# A minibinder for a transglutaminase-like protein

The starting design is a helical, 63-residue minibinder that rests its first and third helices against a transglutaminase-like superfamily protein from Erythrobacteraceae.

Target: MPKLRTFLALDSADRLATFEAMAALLYAKALVAGVASGRWHERFVSVGAPRTGTPQGAELEVTRRTRFAIARALRNVPGSPNCLPQALAARSMLQRRGIEADLFIGTRLDGAQENRFHAWLKVGDEWVTGLCDETEYALFTGHGAEVA

Starting design: MSKRRKRERKAKIEALKYFIKKLKNNKKLHKLAKKILKEYEKASPEEEPALVEEAGREIFPGL

A model of the two together, with the target as the first chain:
Amino acid sequence: MPKLRTFLALDSADRLATFEAMAALLYAKALVAGVASGRWHERFVSVGAPRTGTPQGAELEVTRRTRFAIARALRNVPGSPNCLPQALAARSMLQRRGIEADLFIGTRLDGAQENRFHAWLKVGDEWVTGLCDETEYALFTGHGAEVA
Amino acid sequence: MSKRRKRERKAKIEALKYFIKKLKNNKKLHKLAKKILKEYEKASPEEEPALVEEAGREIFPGL
């Protein structure tokens, strides 16, 4: 409940992370909107195999704080950033904290026109953005994101 | 090919057709999407993964 969260007041680290996420979302949205060539985002997708396993301890805490910061920020930025900017913003925040996250891009198997494409971000088994049922998608990236 | 694999192939072909329509105003990516679709429809199972990865890496961010 947003009102209850206001009641509990965020600590300063979470308030700062929320502002960081707002800036990251706006930046990612602008980059995606302005991409005309691969020069801008030659690294949109992960290089190499996705990480396996579940993050533990401090890494899990940082991953979850980043997820929540992005969620809070989404309510406060104009233009309703789509799934790809959300994933990119979260990945940049995690990268700055020394955590590598894996970006996935998929298309729906059932032919639905709504949400035909989806992008999501995970650290191993831990979800960060774009929570979905992965079995409903055919992947364009992830497992085969090797540099040739 | 399994039923899952056939569904994935169909979905990827439909996605590439969508890219071609969506990217008409970006000549570089539009041409790339058309090339990838043509190659994917003819590709052997061994060739398909590389074409899919190229599409995801180079085209999807342009949407």

Helix 1 lies along target Leu109, Phe117, Ala138 and Phe140. Helix 3 shares those phenylalanines and reaches target Phe44, Leu84 and Ile105. All structures and outcomes here are computed predictions, plausible but untested by experiment.

Each candidate makes its substitutions in the best design so far, which is replaced only when a candidate improves on it.

## Candidate 1

Binder Tyr18, in helix 1, lies against target Arg116 and Phe117. Does Tyr18Glu impair binding?

Prediction: Yes, binding is severely impaired. No reliable bound arrangement emerges, probably because a charged carboxylate cannot replace the ring's broad contact with these side chains.

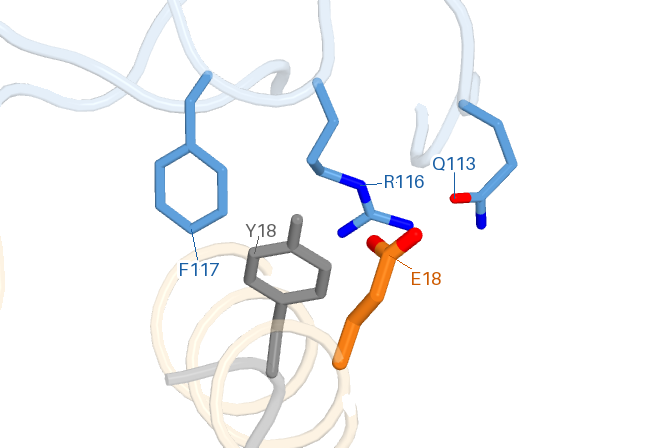
Tyr18Glu, with the old side chain gray, the new one orange, and target Gln113, Arg116 and Phe117 blue. The close-ups each come from a single predicted structure, whose polar contacts are dashed; the text counts only contacts that most of the models share.

## Candidate 2

Binder Ala15 nestles among target Thr107, Phe117 and Phe140, while binder Glu53 grazes target Phe140 and Ala145. Do Ala15Met and Glu53His improve binding?

Prediction: No, binding is far worse, with no dependable fit. Methionine may overfill alanine's space, though either substitution could be responsible.

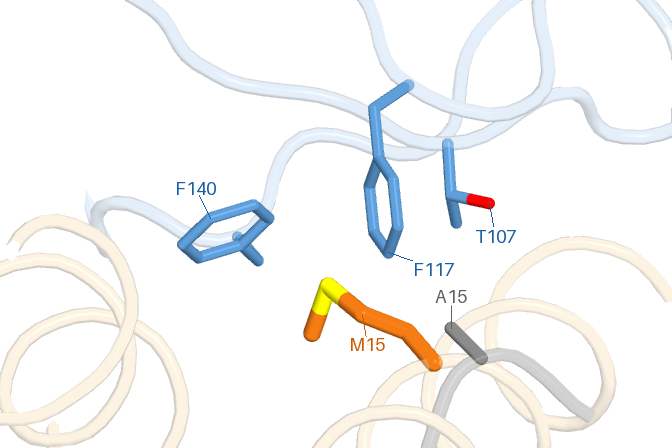
Ala15Met with target Thr107, Phe117 and Phe140.

## Candidate 3

Binder Lys12 rests on target Ala138 and Phe140. Is Lys12Leu damaging to binding?

Prediction: It isn't; binding improves, and Lys12Leu is carried forward. Leucine keeps the same partners and likely suits them better because it brings no charge to a nonpolar patch. Elsewhere, binder Glu53 gains a backbone-to-backbone hydrogen bond with target Phe140, and binder Glu58 gains a hydrogen bond to target His41.

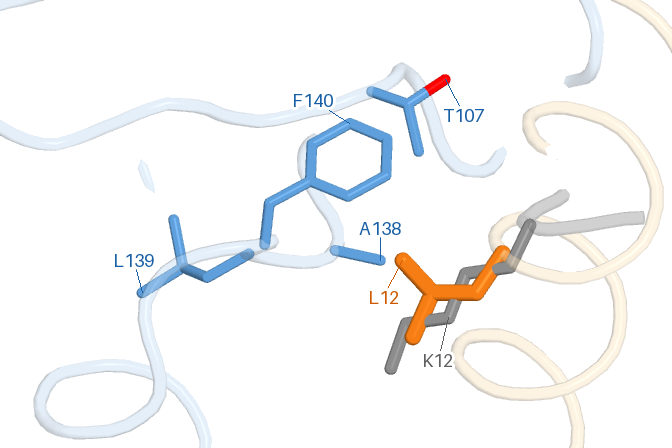
Lys12Leu with target Thr107, Ala138, Leu139 and Phe140.

## Candidate 4

Binder Pro61, late in helix 3, touches target Phe44. Does Pro61Ala impair binding?

Prediction: Yes, binding is greatly impaired, and the binder cannot be placed with confidence. Proline's rigid ring may both supply contact and shape the end of the helix.

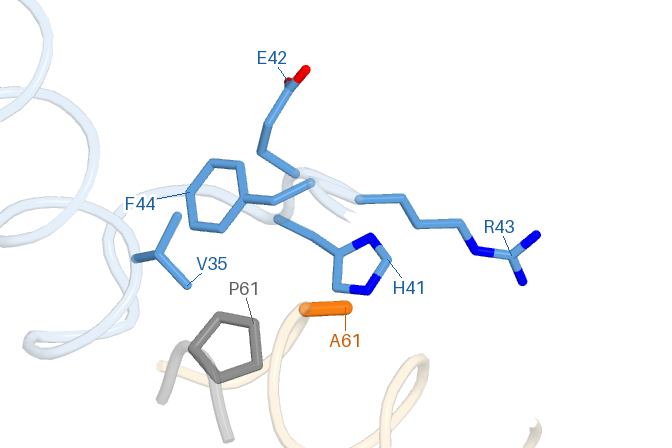
Pro61Ala overlaid on the earlier pose, with target Val35, His41 and Phe44.

## Candidate 5

Binder Tyr18 contacts target Arg116 and Phe117, and binder Glu53 shares a backbone hydrogen bond with target Phe140. Do Tyr18His and Glu53Asp strengthen binding?

Prediction: No, binding weakens. His18 retains only target Phe117. Asp53 keeps the backbone bond, and also touches target Gly142 and hydrogen-bonds to its backbone. The smaller ring's lost contact may outweigh that gain, but the effects are not separated.

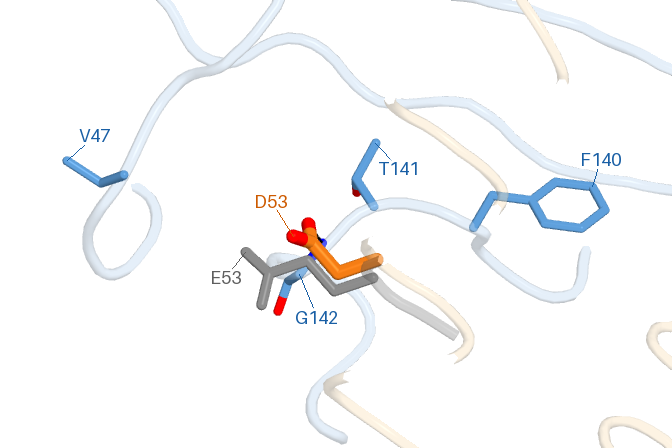
Glu53Asp with target Val47, Phe140, Thr141 and Gly142.

## Candidate 6

Binder Gly56 only brushes target Val45, Ile105 and Phe140. Does Gly56Ala damage binding?

Prediction: It doesn't; binding stays about the same, and the substitution is not kept. The added methyl group meets target Phe140, apparently too small a gain to matter here.

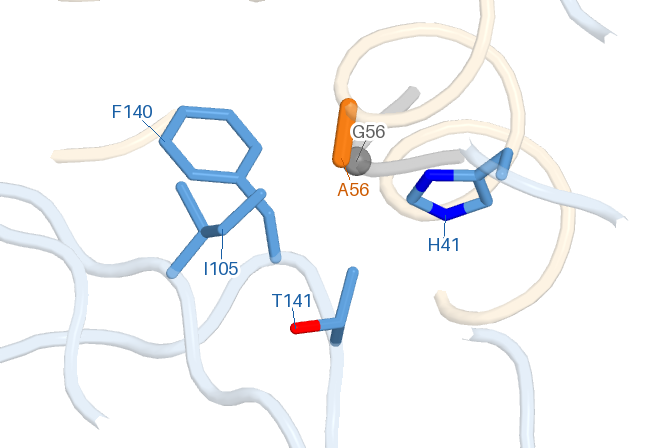
Gly56Ala with target His41, Ile105, Phe140 and Thr141.

## Candidate 7

Binder Arg4 hydrogen-bonds to the backbone of target Thr135 and Tyr137, and binder Arg7 leans on target Leu109. Do Arg4Glu and Arg7Pro impair binding?

Prediction: Yes, binding falls sharply, leaving no convincing complex. Glutamate cannot donate arginine's hydrogen bonds, and proline may disrupt helix 1; either could explain the loss.

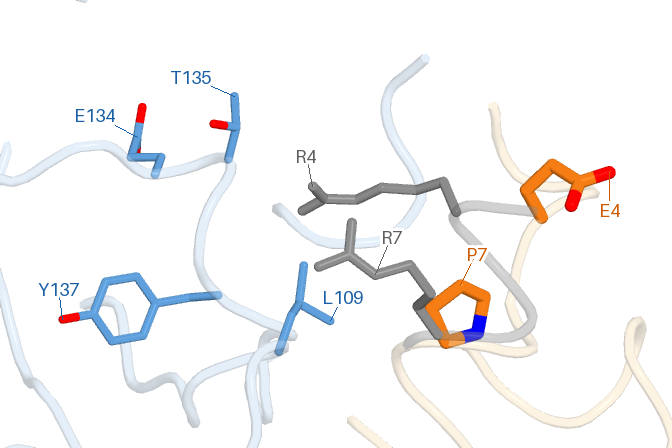
Arg4Glu and Arg7Pro overlaid on the earlier pose, with target Leu109, Thr135 and Tyr137.

## Candidate 8

Binder Ala15 touches target Thr107, Phe117 and Phe140, while binder Tyr18 covers target Arg116 and Phe117. Do Ala15Leu and Tyr18Phe make binding better?

Prediction: No, binding is much worse, and the binder's placement becomes uncertain. Since phenylalanine preserves the ring, crowding by leucine is the likelier cause, though unproven.

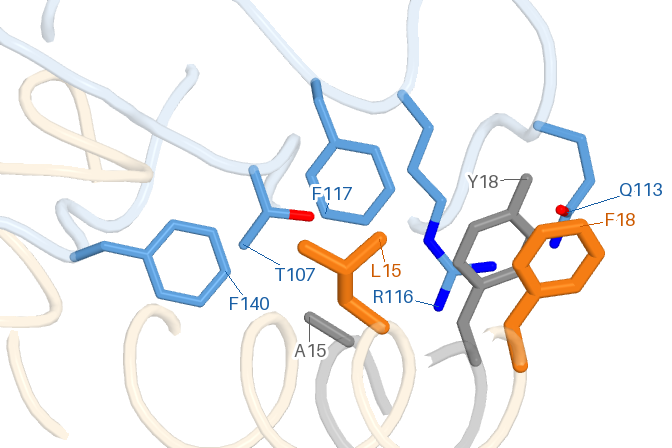
Ala15Leu and Tyr18Phe overlaid on the earlier pose, with target Thr107, Arg116, Phe117 and Phe140.

## Candidate 9

Binder Glu58 hydrogen-bonds to target His41 and forms a salt bridge with target Arg43. Is Glu58Leu damaging to binding?

Prediction: It is; binding suffers. Leu58 finds no lasting contact, and the binder shifts. Target Phe140 gains contact with binder Ile59, but loses binder Phe19 and the backbone bond to binder Glu53. The glutamate's polar interactions probably help orient this design.

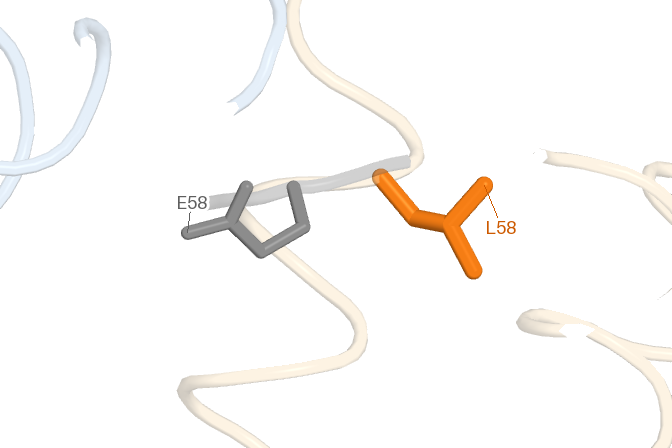
Glu58Leu, with the old binder overlaid on the new pose and no target residue near enough to draw.

## Candidate 10

Binder Leu12 sits against target Ala138 and Phe140. Does Leu12Ala impair binding?

Prediction: Yes, binding is badly impaired, with no trustworthy bound structure. Alanine is probably too short to cover a patch that both lysine and leucine reach.

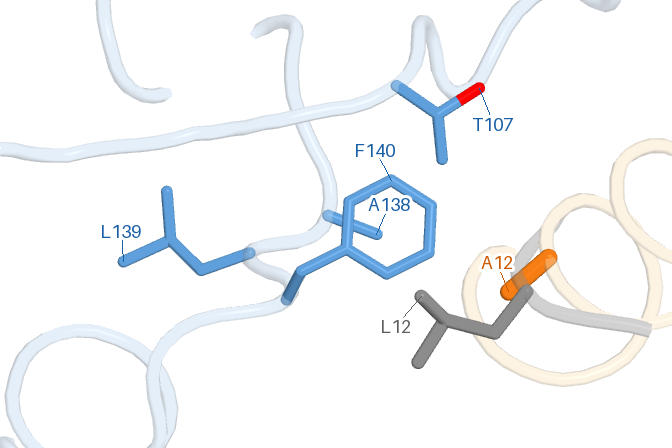
Leu12Ala overlaid on the earlier pose, with target Thr107, Ala138 and Phe140.

## Candidate 11

Binder Glu53 shares a backbone hydrogen bond with target Phe140, while binder Gly56 skims target Val45, Ile105 and Phe140. Do Glu53Asn and Gly56Phe improve binding?

Prediction: No, binding is worse. Phe56 reaches target His41, Val45, Ile105, Phe140 and Thr141. However, Asn53 loses the backbone bond and only grazes target Phe140 and Glu146, while binder Glu58 loses its bond to target His41. The extra packing may not repay the lost hydrogen bonds.

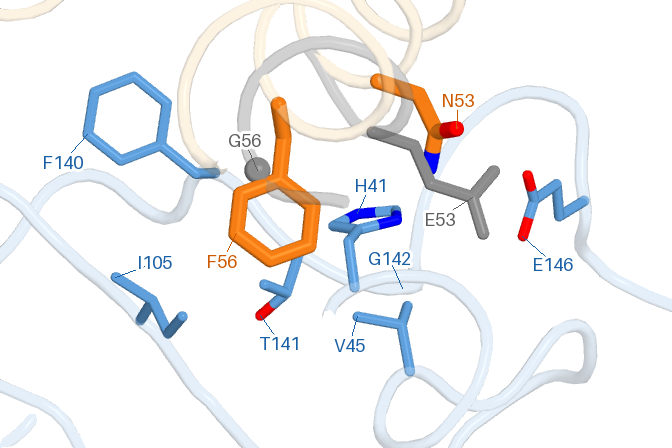
Gly56Phe and Glu53Asn with target His41, Val45, Ile105, Phe140 and Glu146.

## Candidate 12

Binder Gly62 lightly touches target Val35 and Ala36, and the binder's terminal Leu63 rests on target Phe117. Do Gly62His and Leu63Met damage binding?

Prediction: They don't; binding improves, and both are carried forward. His62 lies against target Ala36 and hydrogen-bonds to its backbone, whereas Met63 has no steady partner. The histidine's contacts could explain the gain, but neither substitution is tried alone.

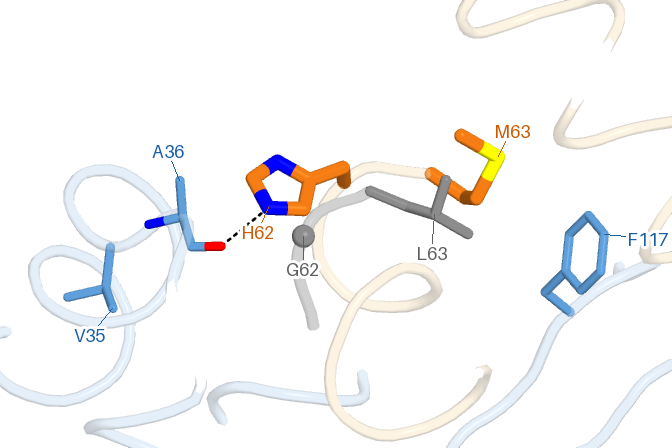
Gly62His and Leu63Met with target Val35, Ala36 and Phe117.

## Candidate 13

Binder Ala15 and Phe19 both meet target Phe117 and Phe140, with the alanine also touching target Thr107. Do Ala15Val and Phe19Asp impair binding?

Prediction: Yes, binding drops steeply, and no clear docking position remains. Aspartate would put a charge against nonpolar rings, and branched valine may crowd its neighbors; their shares of the loss are unknown.

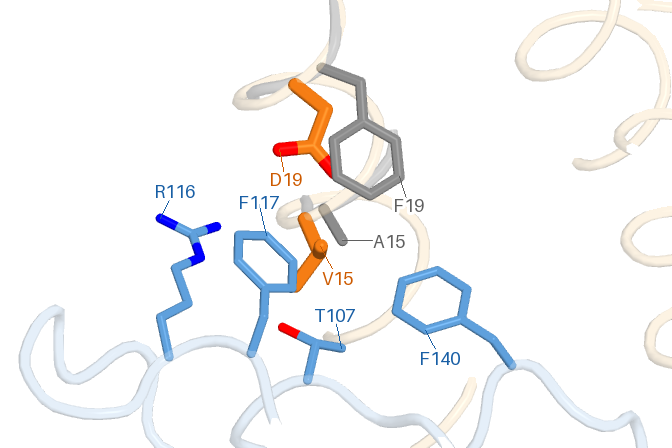
Ala15Val and Phe19Asp overlaid on the earlier pose, with target Thr107, Phe117 and Phe140.

## Candidate 14

Binder Glu8 lies along target Leu109 and Ala138, and binder Pro61 now contacts target Trp40 and Leu84. Do Glu8Asp and Pro61Gln strengthen binding?

Prediction: No, binding is far weaker, without a reliable fit. Losing proline may be enough, as Pro61Ala suggests, although aspartate's shorter reach could contribute.

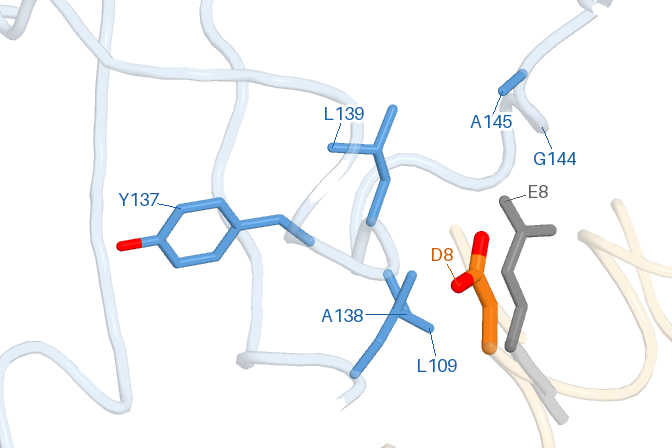
Glu8Asp overlaid on the earlier pose, with target Leu109, Tyr137 and Ala138.

## Candidate 15

Binder Val52 contacts target Phe140, while binder Gly56 scarcely reaches target Ile105 and Phe140. Are Val52Leu and Gly56Ala damaging to binding?

Prediction: They aren't; binding improves, and both are carried forward. Leu52 spans target Phe140 and His143, and Ala56 also meets that phenylalanine. Binder Leu12 gains target Thr107, while binder Glu53 loses its backbone bond. Fuller packing around target Phe140 likely outweighs this loss.

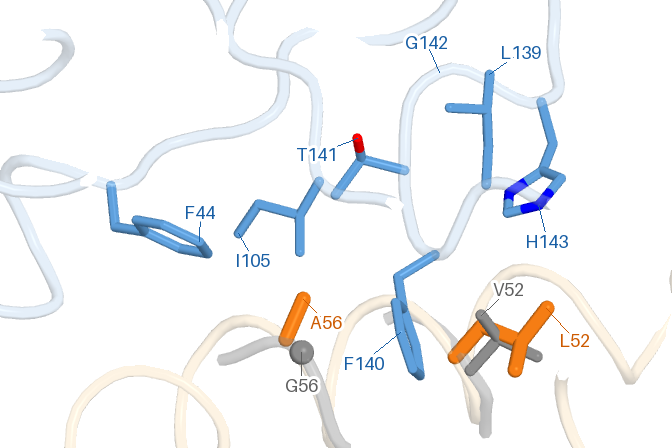
Val52Leu and Gly56Ala with target Ile105, Phe140 and His143.

## Candidate 16

Binder Leu52 touches target Phe140 and His143. Does Leu52Val impair binding?

Prediction: Yes, binding is impaired. Valine retains only target Phe140; binder Leu12 loses target Thr107, and binder Ala55 loses target Phe140. Because binder Ala56 stays, this reversal isolates a benefit of leucine, probably its longer reach.

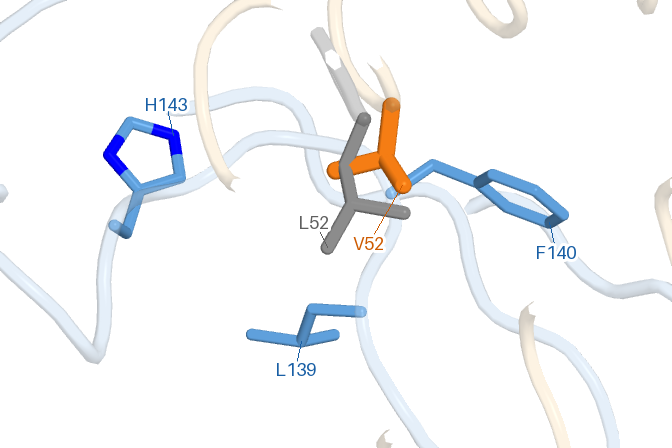
Leu52Val with target Leu139, Phe140 and His143.

## The final design and what the target wants

Candidate 15 is the best overall, carrying Lys12Leu, Val52Leu, Gly56Ala, Gly62His and Leu63Met. It is predicted to bind far better than the starting design, with a confidently modelled interface.

Final design: MSKRRKRERKALIEALKYFIKKLKNNKKLHKLAKKILKEYEKASPEEEPALLEEAAREIFPHM

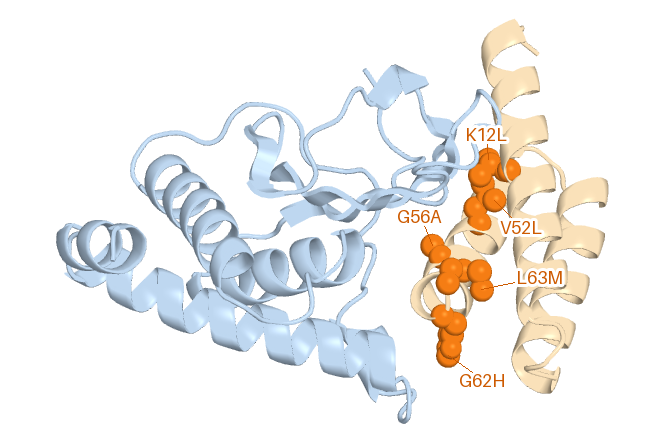
The final complex, with the target pale blue, the binder pale orange and side chains that differ from the start as orange spheres.

The predictions favor close nonpolar packing around target Phe117 and Phe140. On the binder, that means leucine at positions 12 and 52, a large aromatic ring at 18, and probably a small side chain at 15 and an aromatic one at 19. Binder Ala55 and Phe60, never varied, complete this surface, and position 56 accepts alanine.

At the edges, the predictions favor keeping binder Pro61 and Glu58, although the glutamate has no steady target contact in the final complex. Binder Arg4 and His62 also appear useful as side chains able to hydrogen-bond to the target backbone, on the evidence of paired substitutions.

The clearest things to avoid in the binder are a negative charge at 18, shortening 12 or 52, leucine at 58, and losing proline at 61. Bulk at 15 or 56, acidic residues at 4 or 19, and proline at 7 are also suspect, though each appears only alongside another substitution.